User: The target is a Thermococcus protein containing a type IV restriction endonuclease Mrr domain: MEGFKIKIKALTNEIIEISEMMGFKAVKELFTRDGARIDLAILKENEKILAIEFENSYKWIKQRVLYNAIKAHRDGFNRLWIVYPFNNKPLKNSWVGSFIEELGVEIEVVHPKEIGKKLKEFLKSL

The starting minibinder is: HELTAQEHLDMLPPGEYKDGFEEFAKLMAAEPDHVRASKEKQLRFYRIVYETLAKMARRRRAAQ

The predicted pose of the binder on its target:
């Protein structure tokens, strides 16, 4: 799994550029009221559109995804993308995926190479 | 004061959310000390997760 680190600065810049070109606001390191931080948030006026979290490790990924979904939910996001460069499926065969669905957060695991295209398609559909 | 993982677990009713919290707590305890959180932050994580799970458990009961 080594050698497949996410280039977070470059991806963050790409996400910001796409979002702003399409009329959305992108905010880095959005603070939640609990003192946590969401890596990147896409907003439109008063609407919270998408929370994005970068996960550069497969270790403890279920707990990290659970926590990321709880942060997003508590701050009012109903959609979360986990940018994750590994081949394993972090939500498979666990209650975590079912819990996040019950929480009302639409979660997707997105590969770093696909985030730009997926973001353009998503924002066009709004 | 921030409660321990075990204290939170003891307050959850039997069921999948209690079992899920226990799984989360075991995985967090097995993670190396330097993963990303101090002791204070770990206790805060347990509280945040507990509050969310307890809220969902109440919603499920109210919907029945």
């Amino acid at each position: 799994m080594e050698g497949f680190k996410i280039k977070i600065k470059a991806l963050t810049n790409e996400i910001i550029e796409i979002s702003e070109m399409m009329g959305f606001k992108a905010v880095k390191e959005l603070f939640t009221r609990d003192g946590a931080r969401i890596d990147l948030a896409i907003l439109k006026e008063n609407e919270k559109i998408l929370a994005i979290e970068f996960e550069n490790s497969y270790k403890w990924i279920k707990q990290r995804v659970l926590y990321n979904a709880i942060k997003a939910h508590r701050d009012g996001f109903n959609r979360l993308w986990i940018v994750y460069p590994f081949n394993n499926k972090p939500l498979k065969n666990s209650w975590v995926g079912s819990f996040i669905e019950e929480l009302g957060v639409e979660i997707e695991v997105v590969h770093p190479k696909e985030i730009g295209k997926k973001l353009k398609e998503f924002l066009k559909s709004l | 004061h921030e409660l321990t993982a075990q204290e939170h677990l003891d307050m959850l009713p039997p069921g999948e959310y209690k079992d899920g919290f226990e799984e989360f707590a075991k995985l967090m305890a097995a993670e190396p000390d330097h993963v990303r959180a101090s002791k204070e932050k770990q206790l805060r994580f347990y509280r945040i997760v507990y509050e969310t799970l307890a809220k969902m458990a109440r919603r499920r009961r109210a919907a029945q």

Where do they meet?

Reply: Binder helix 2 lies against the target's Trp60, Gln63, Trp95 and Phe99. Helix 4 meets a stretch including the target's Tyr67 and Ile70, along with charged Asp34, Arg74 and Glu102. All structures and outcomes here come from computation, not from experiment.

User: The first variant combines G20A and V49M. Binder Gly20 in helix 2 grazes target Trp95, while Val49 in helix 4 rests on target Ile70. What happens?

Reply: Predicted binding is greatly improved, and this becomes the running best. Ala20 contacts the target's Trp95 and Phe99, and Met49 its Tyr67 and Ile70. Alanine may steady the helix while adding nonpolar surface, but this variant cannot separate the substitutions.

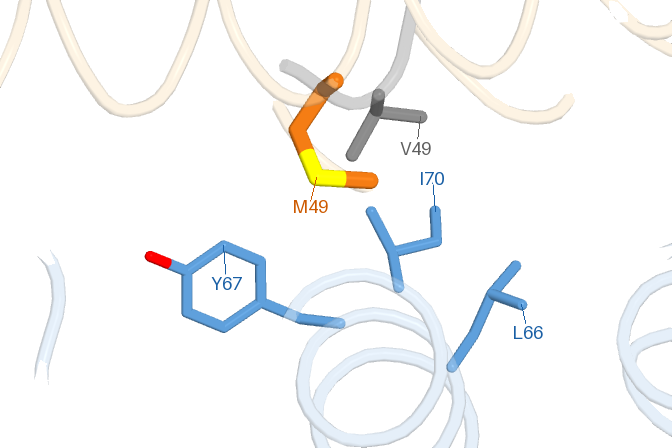
V49M is shown with the old side chain gray, the new one orange, and target Leu66, Tyr67 and Ile70 blue. Here and below, any dashes link polar atoms that lie close in one sampled model; the text goes by what most predictions agree on, which may be fewer bonds.

User: What about E31D, at a binder loop glutamate that forms a salt bridge with target Arg64?

Reply: The variant is a better predicted binder, so the substitution is kept. Asp31 retains the bridge and lies against target Trp60, as does binder Pro32. The shorter side chain may draw the loop closer.

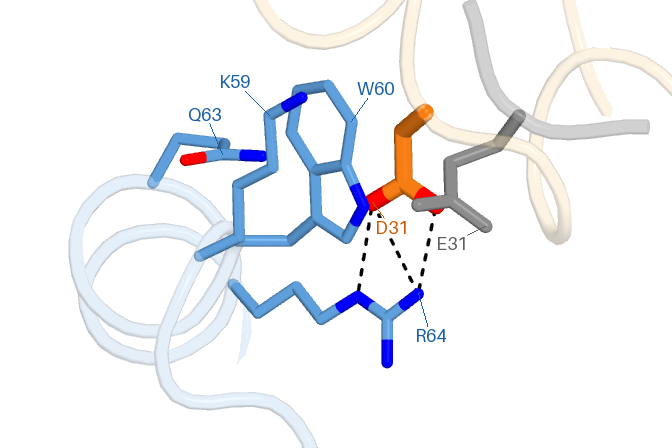
E31D is shown with target Trp60, Gln63 and Arg64.

User: Binder Glu51, in helix 4, pairs with target Arg74. How does E51W fare?

Reply: It is less likely to bind, by the model, and is set aside. Tryptophan leans on Arg74 without a salt bridge, and its bulky ring probably suits this polar spot poorly.

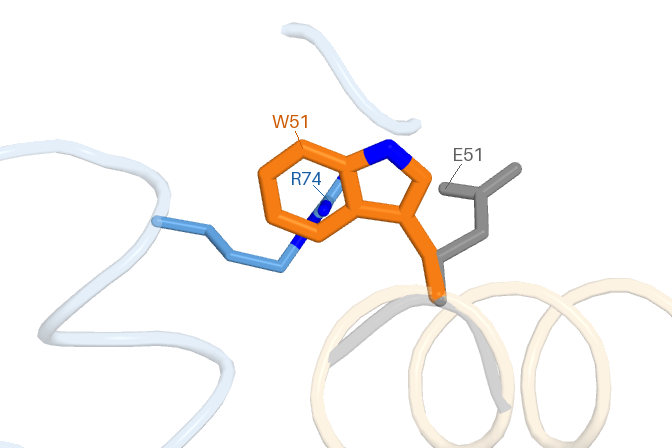
E51W is shown beside target Arg74.

User: Binder Met49 now touches the target's Leu66, Tyr67 and Ile70. What does reverting it with M49V do?

Reply: Predicted binding is improved, giving a new running best. Valine keeps the Ile70 contact and reaches less far, so the contacts alone don't explain the gain. The result suggests that G20A drives the first variant's improvement.

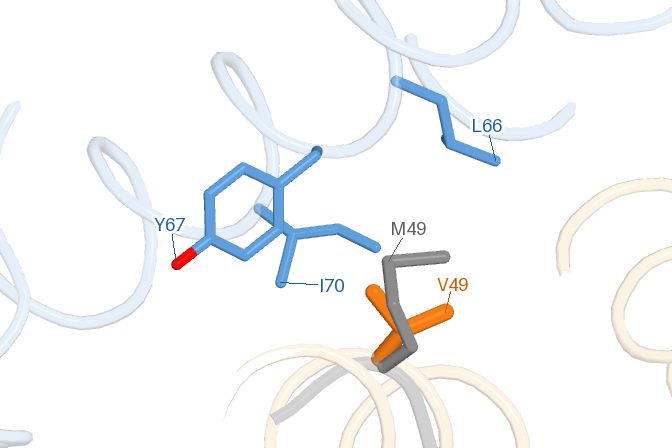
M49V is shown with target Leu66, Tyr67 and Ile70.

User: And E23R, where the binder's helix 2 glutamate lies against target Trp95?

Reply: Predicted binding is essentially unchanged, and Glu23 stays. Arginine touches the same ring, although binder Asp31 loses a hydrogen bond to target Gln63. Charge seems to matter little at this position.

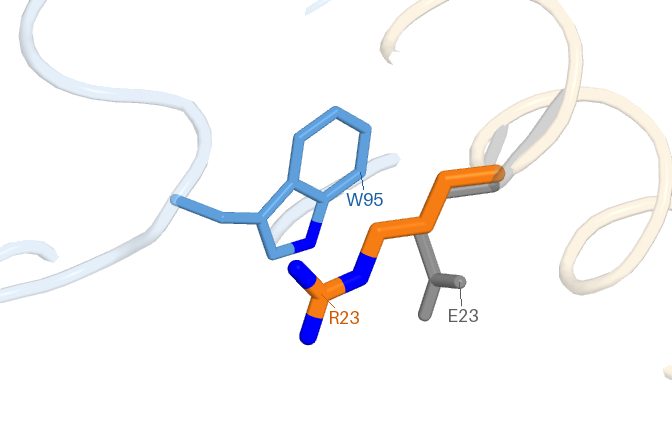
E23R is shown beside target Trp95.

User: Next come A30I and I48D together. Binder Ala30 in helix 2 touches target Trp60, and Ile48 in helix 4 sits against the target's Asp34, Tyr67 and Arg74.

Reply: This is a far poorer predicted binder, and neither substitution is kept. Ile30 still meets Trp60. Asp48 forms a salt bridge with Arg74 but leaves Tyr67 and brings negative charge near Asp34. Repulsion and lost nonpolar contact are plausible causes, though the effect of A30I is not isolated.

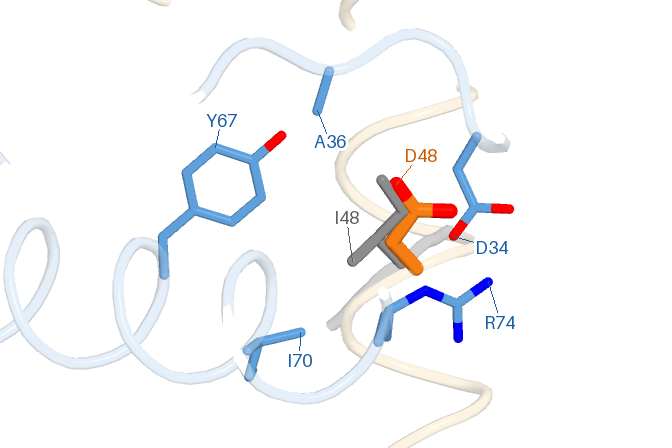
I48D is shown with target Asp34, Tyr67 and Arg74.

User: What if the same Ile48 is changed alone, with I48P?

Reply: The variant is about as likely to bind, by the model, so isoleucine remains. Proline keeps contact with the target's Asp34 and Arg74 but not Tyr67, and helix 2 contacts shift. Proline often strains helices, but its compact, uncharged ring appears acceptable here.

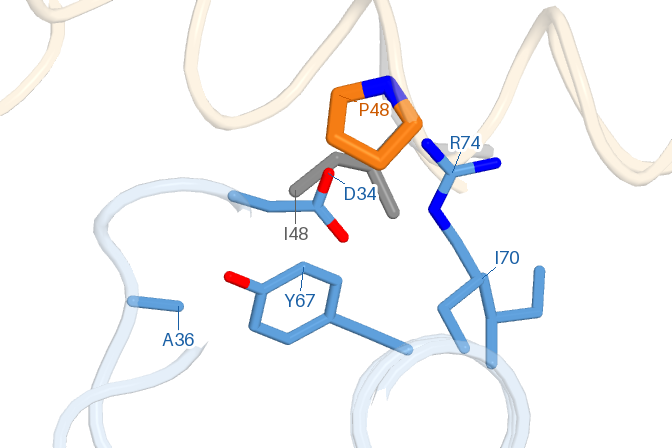
I48P is shown with target Asp34, Tyr67 and Arg74.

User: Binder Leu27, in helix 2, contacts the target's Gln63 and Trp95. What follows from L27D?

Reply: Predicted binding is reduced, and leucine stays. Aspartate reaches Gln63 but no longer Trp95. A short, charged group is probably a poor replacement for hydrocarbon beside that aromatic ring.

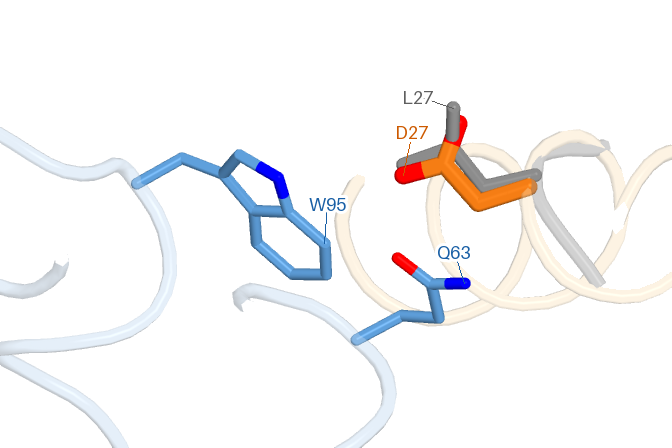
L27D is shown with target Gln63 and Trp95.

User: Its binder neighbor Met28 also rests on target Gln63. Does M28N matter?

Reply: It leaves predicted binding about the same and is not adopted. Asparagine only brushes Gln63, suggesting that the methionine contact contributes little.

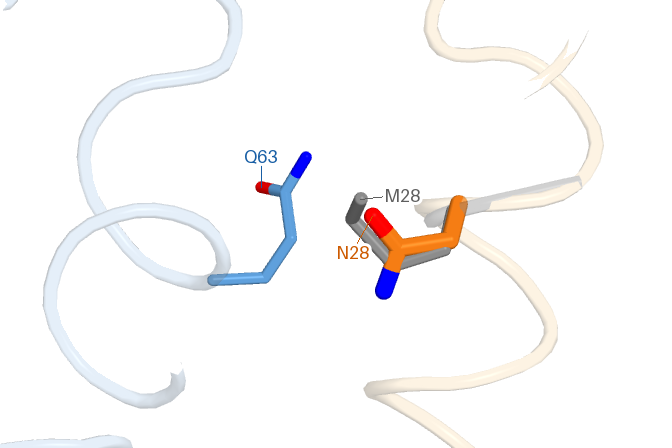
M28N is shown beside target Gln63.

User: Back at binder Glu51 and its salt bridge to target Arg74, what does E51N do?

Reply: The variant is neither a better nor a poorer predicted binder, so the running best stands. Asparagine hardly reaches Arg74, and binder Arg47 is no longer near that like charge. Either the bridge is dispensable or reduced repulsion offsets its loss.

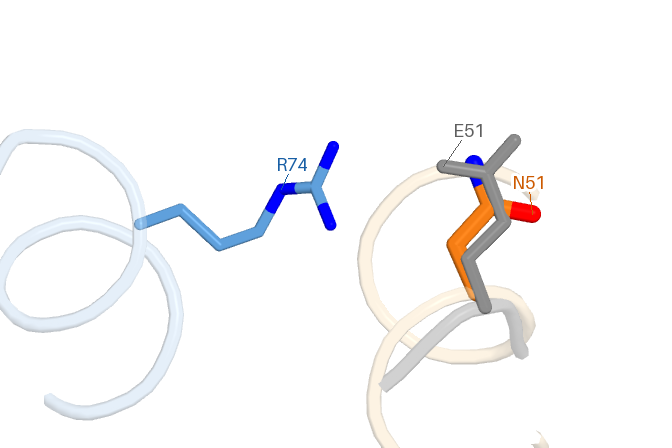
E51N is shown beside target Arg74.

User: How about I48W, replacing the binder isoleucine that touches the target's Asp34, Tyr67 and Arg74?

Reply: By the model, it is much less likely to bind, and it is dropped. Tryptophan spreads over the target's Asp34, Ala36, Ile70, Lys71 and Arg74, with a backbone hydrogen bond to the last. However, binder Phe24 and Met28 lose target Gln63, and binder Leu27 loses target Trp95. Those losses also occur with proline, so crowding by the large ring is the likelier cause.

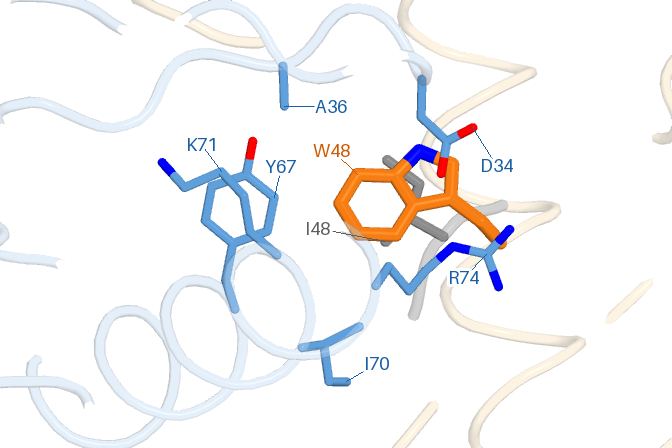
I48W is shown with target Asp34, Ala36, Ile70, Lys71 and Arg74.

User: Another variant pairs E23Q with L53F. Binder Glu23 lies on target Trp95, and Leu53 in helix 4 skims target Phe99. What is the result?

Reply: Predicted binding is effectively unchanged, and neither is carried forward. Gln23 stays on Trp95, while Phe53 makes only glancing contact with the target's Leu66 and Ile70. Neither appears to add substantial packing.

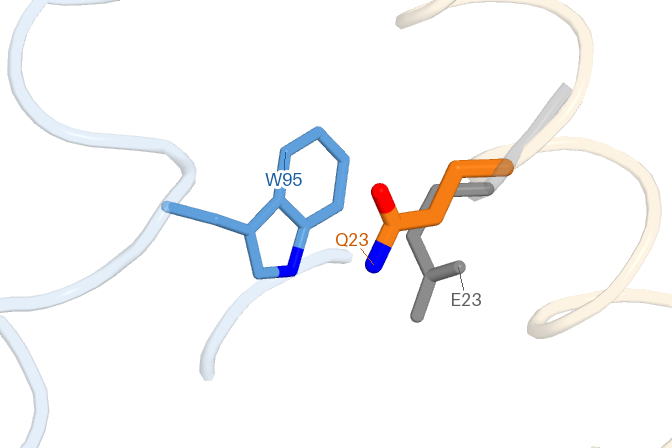
E23Q is shown beside target Trp95.

User: Binder Arg47, in helix 4, sits near the like charge of target Arg74. What does R47L give?

Reply: It gives a poorer predicted binder, so arginine stays. Leucine removes the apparent repulsion and has no consistent contact with the target. The contacts don't account for the decline.

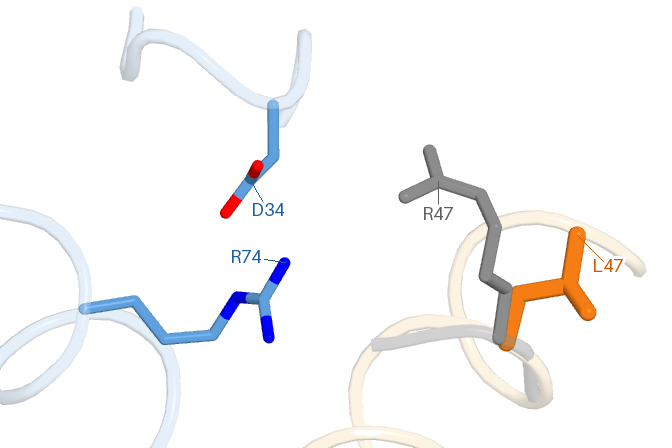
R47L is shown with target Asp34 and Arg74.

User: And A30F, at the binder alanine against target Trp60?

Reply: The model finds it about equally likely to bind, and alanine is retained. Phenylalanine also rests on Trp60, while other binder contacts come and go. There seems to be room for a ring but no net benefit.

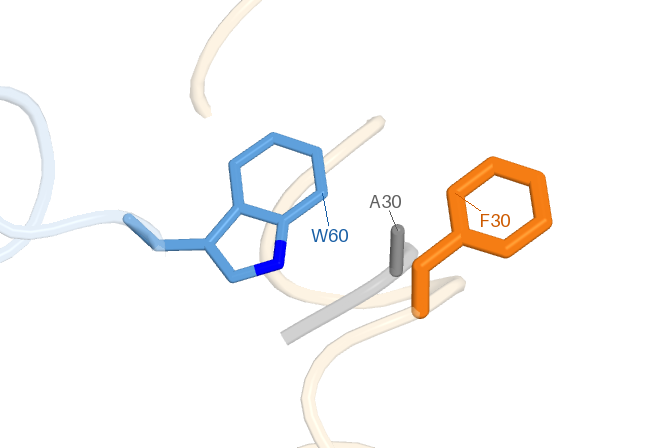
A30F is shown beside target Trp60.

User: What about E51K, again at the binder glutamate paired with target Arg74?

Reply: Predicted binding is sharply reduced, so Glu51 stays. Lysine puts positive charge beside Arg74, and helix 2 contacts rearrange. Since neutral asparagine is tolerated, repulsion probably matters more than the missing bridge.

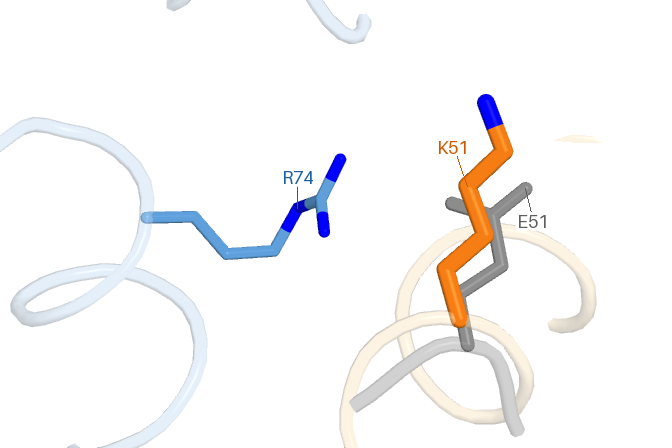
E51K is shown beside target Arg74.

User: Binder Phe45, in helix 4, lies against target Tyr67. How does F45V compare?

Reply: It is more likely to bind, by the model, and becomes the running best. Valine still contacts Tyr67. Elsewhere, binder Glu16 gains target Phe99 and binder Arg44 loses target Ala36. The smaller side chain may let the helices settle more comfortably on the target.

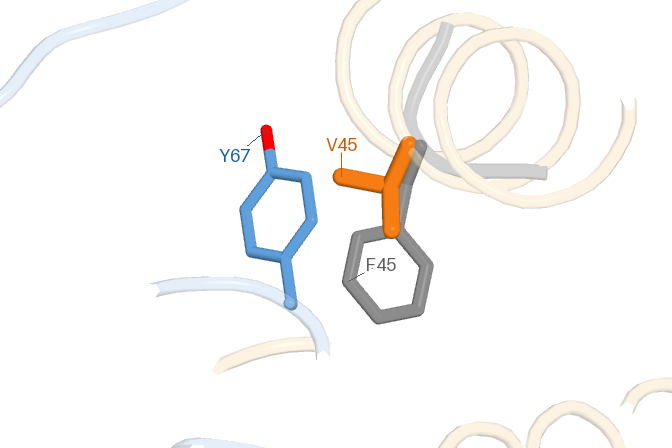
F45V is shown beside target Tyr67.

User: Which design ranks highest overall?

Reply: The one carrying G20A, E31D and F45V, a far better predicted binder than the start, with a confidently modelled interface. Its sequence is: HELTAQEHLDMLPPGEYKDAFEEFAKLMAADPDHVRASKEKQLRVYRIVYETLAKMARRRRAAQ

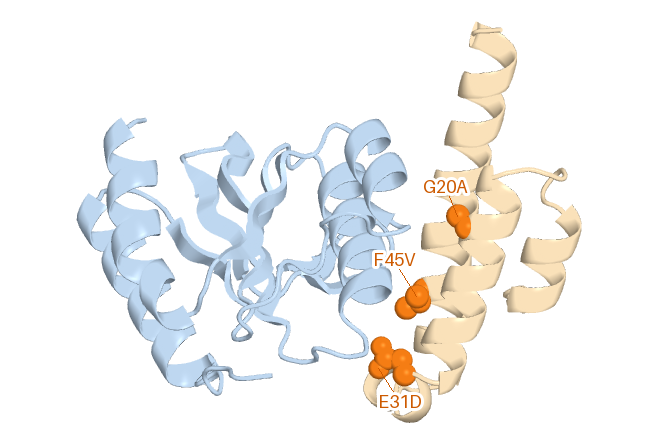
The final complex has the target pale blue and the binder pale orange, with Ala20, Asp31 and Val45 as orange spheres.

User: What does this target want from a binder?

Reply: The predictions favor modestly sized nonpolar side chains against its aromatic surfaces. On binder helix 2, that means Ala20 on target Phe99 and Leu27 on target Trp95 and Gln63. On helix 4, it means Val45, Ile48 and Val49 around target Tyr67 and Ile70. They also favor a short acid at binder position 31, beside target Trp60 and Arg64. Binder Tyr17, Met56 and Arg60 meet target Glu102 in the model, though no variant tests them.

Binder positions 23, 28 and 30 tolerate some change, position 51 accepts glutamate or a small neutral polar residue, and position 47 does better with arginine than leucine. The predictions argue against aspartate at 27 and probably at 48, tryptophan at 48 or 51, and positive charge at 51, facing target Arg74.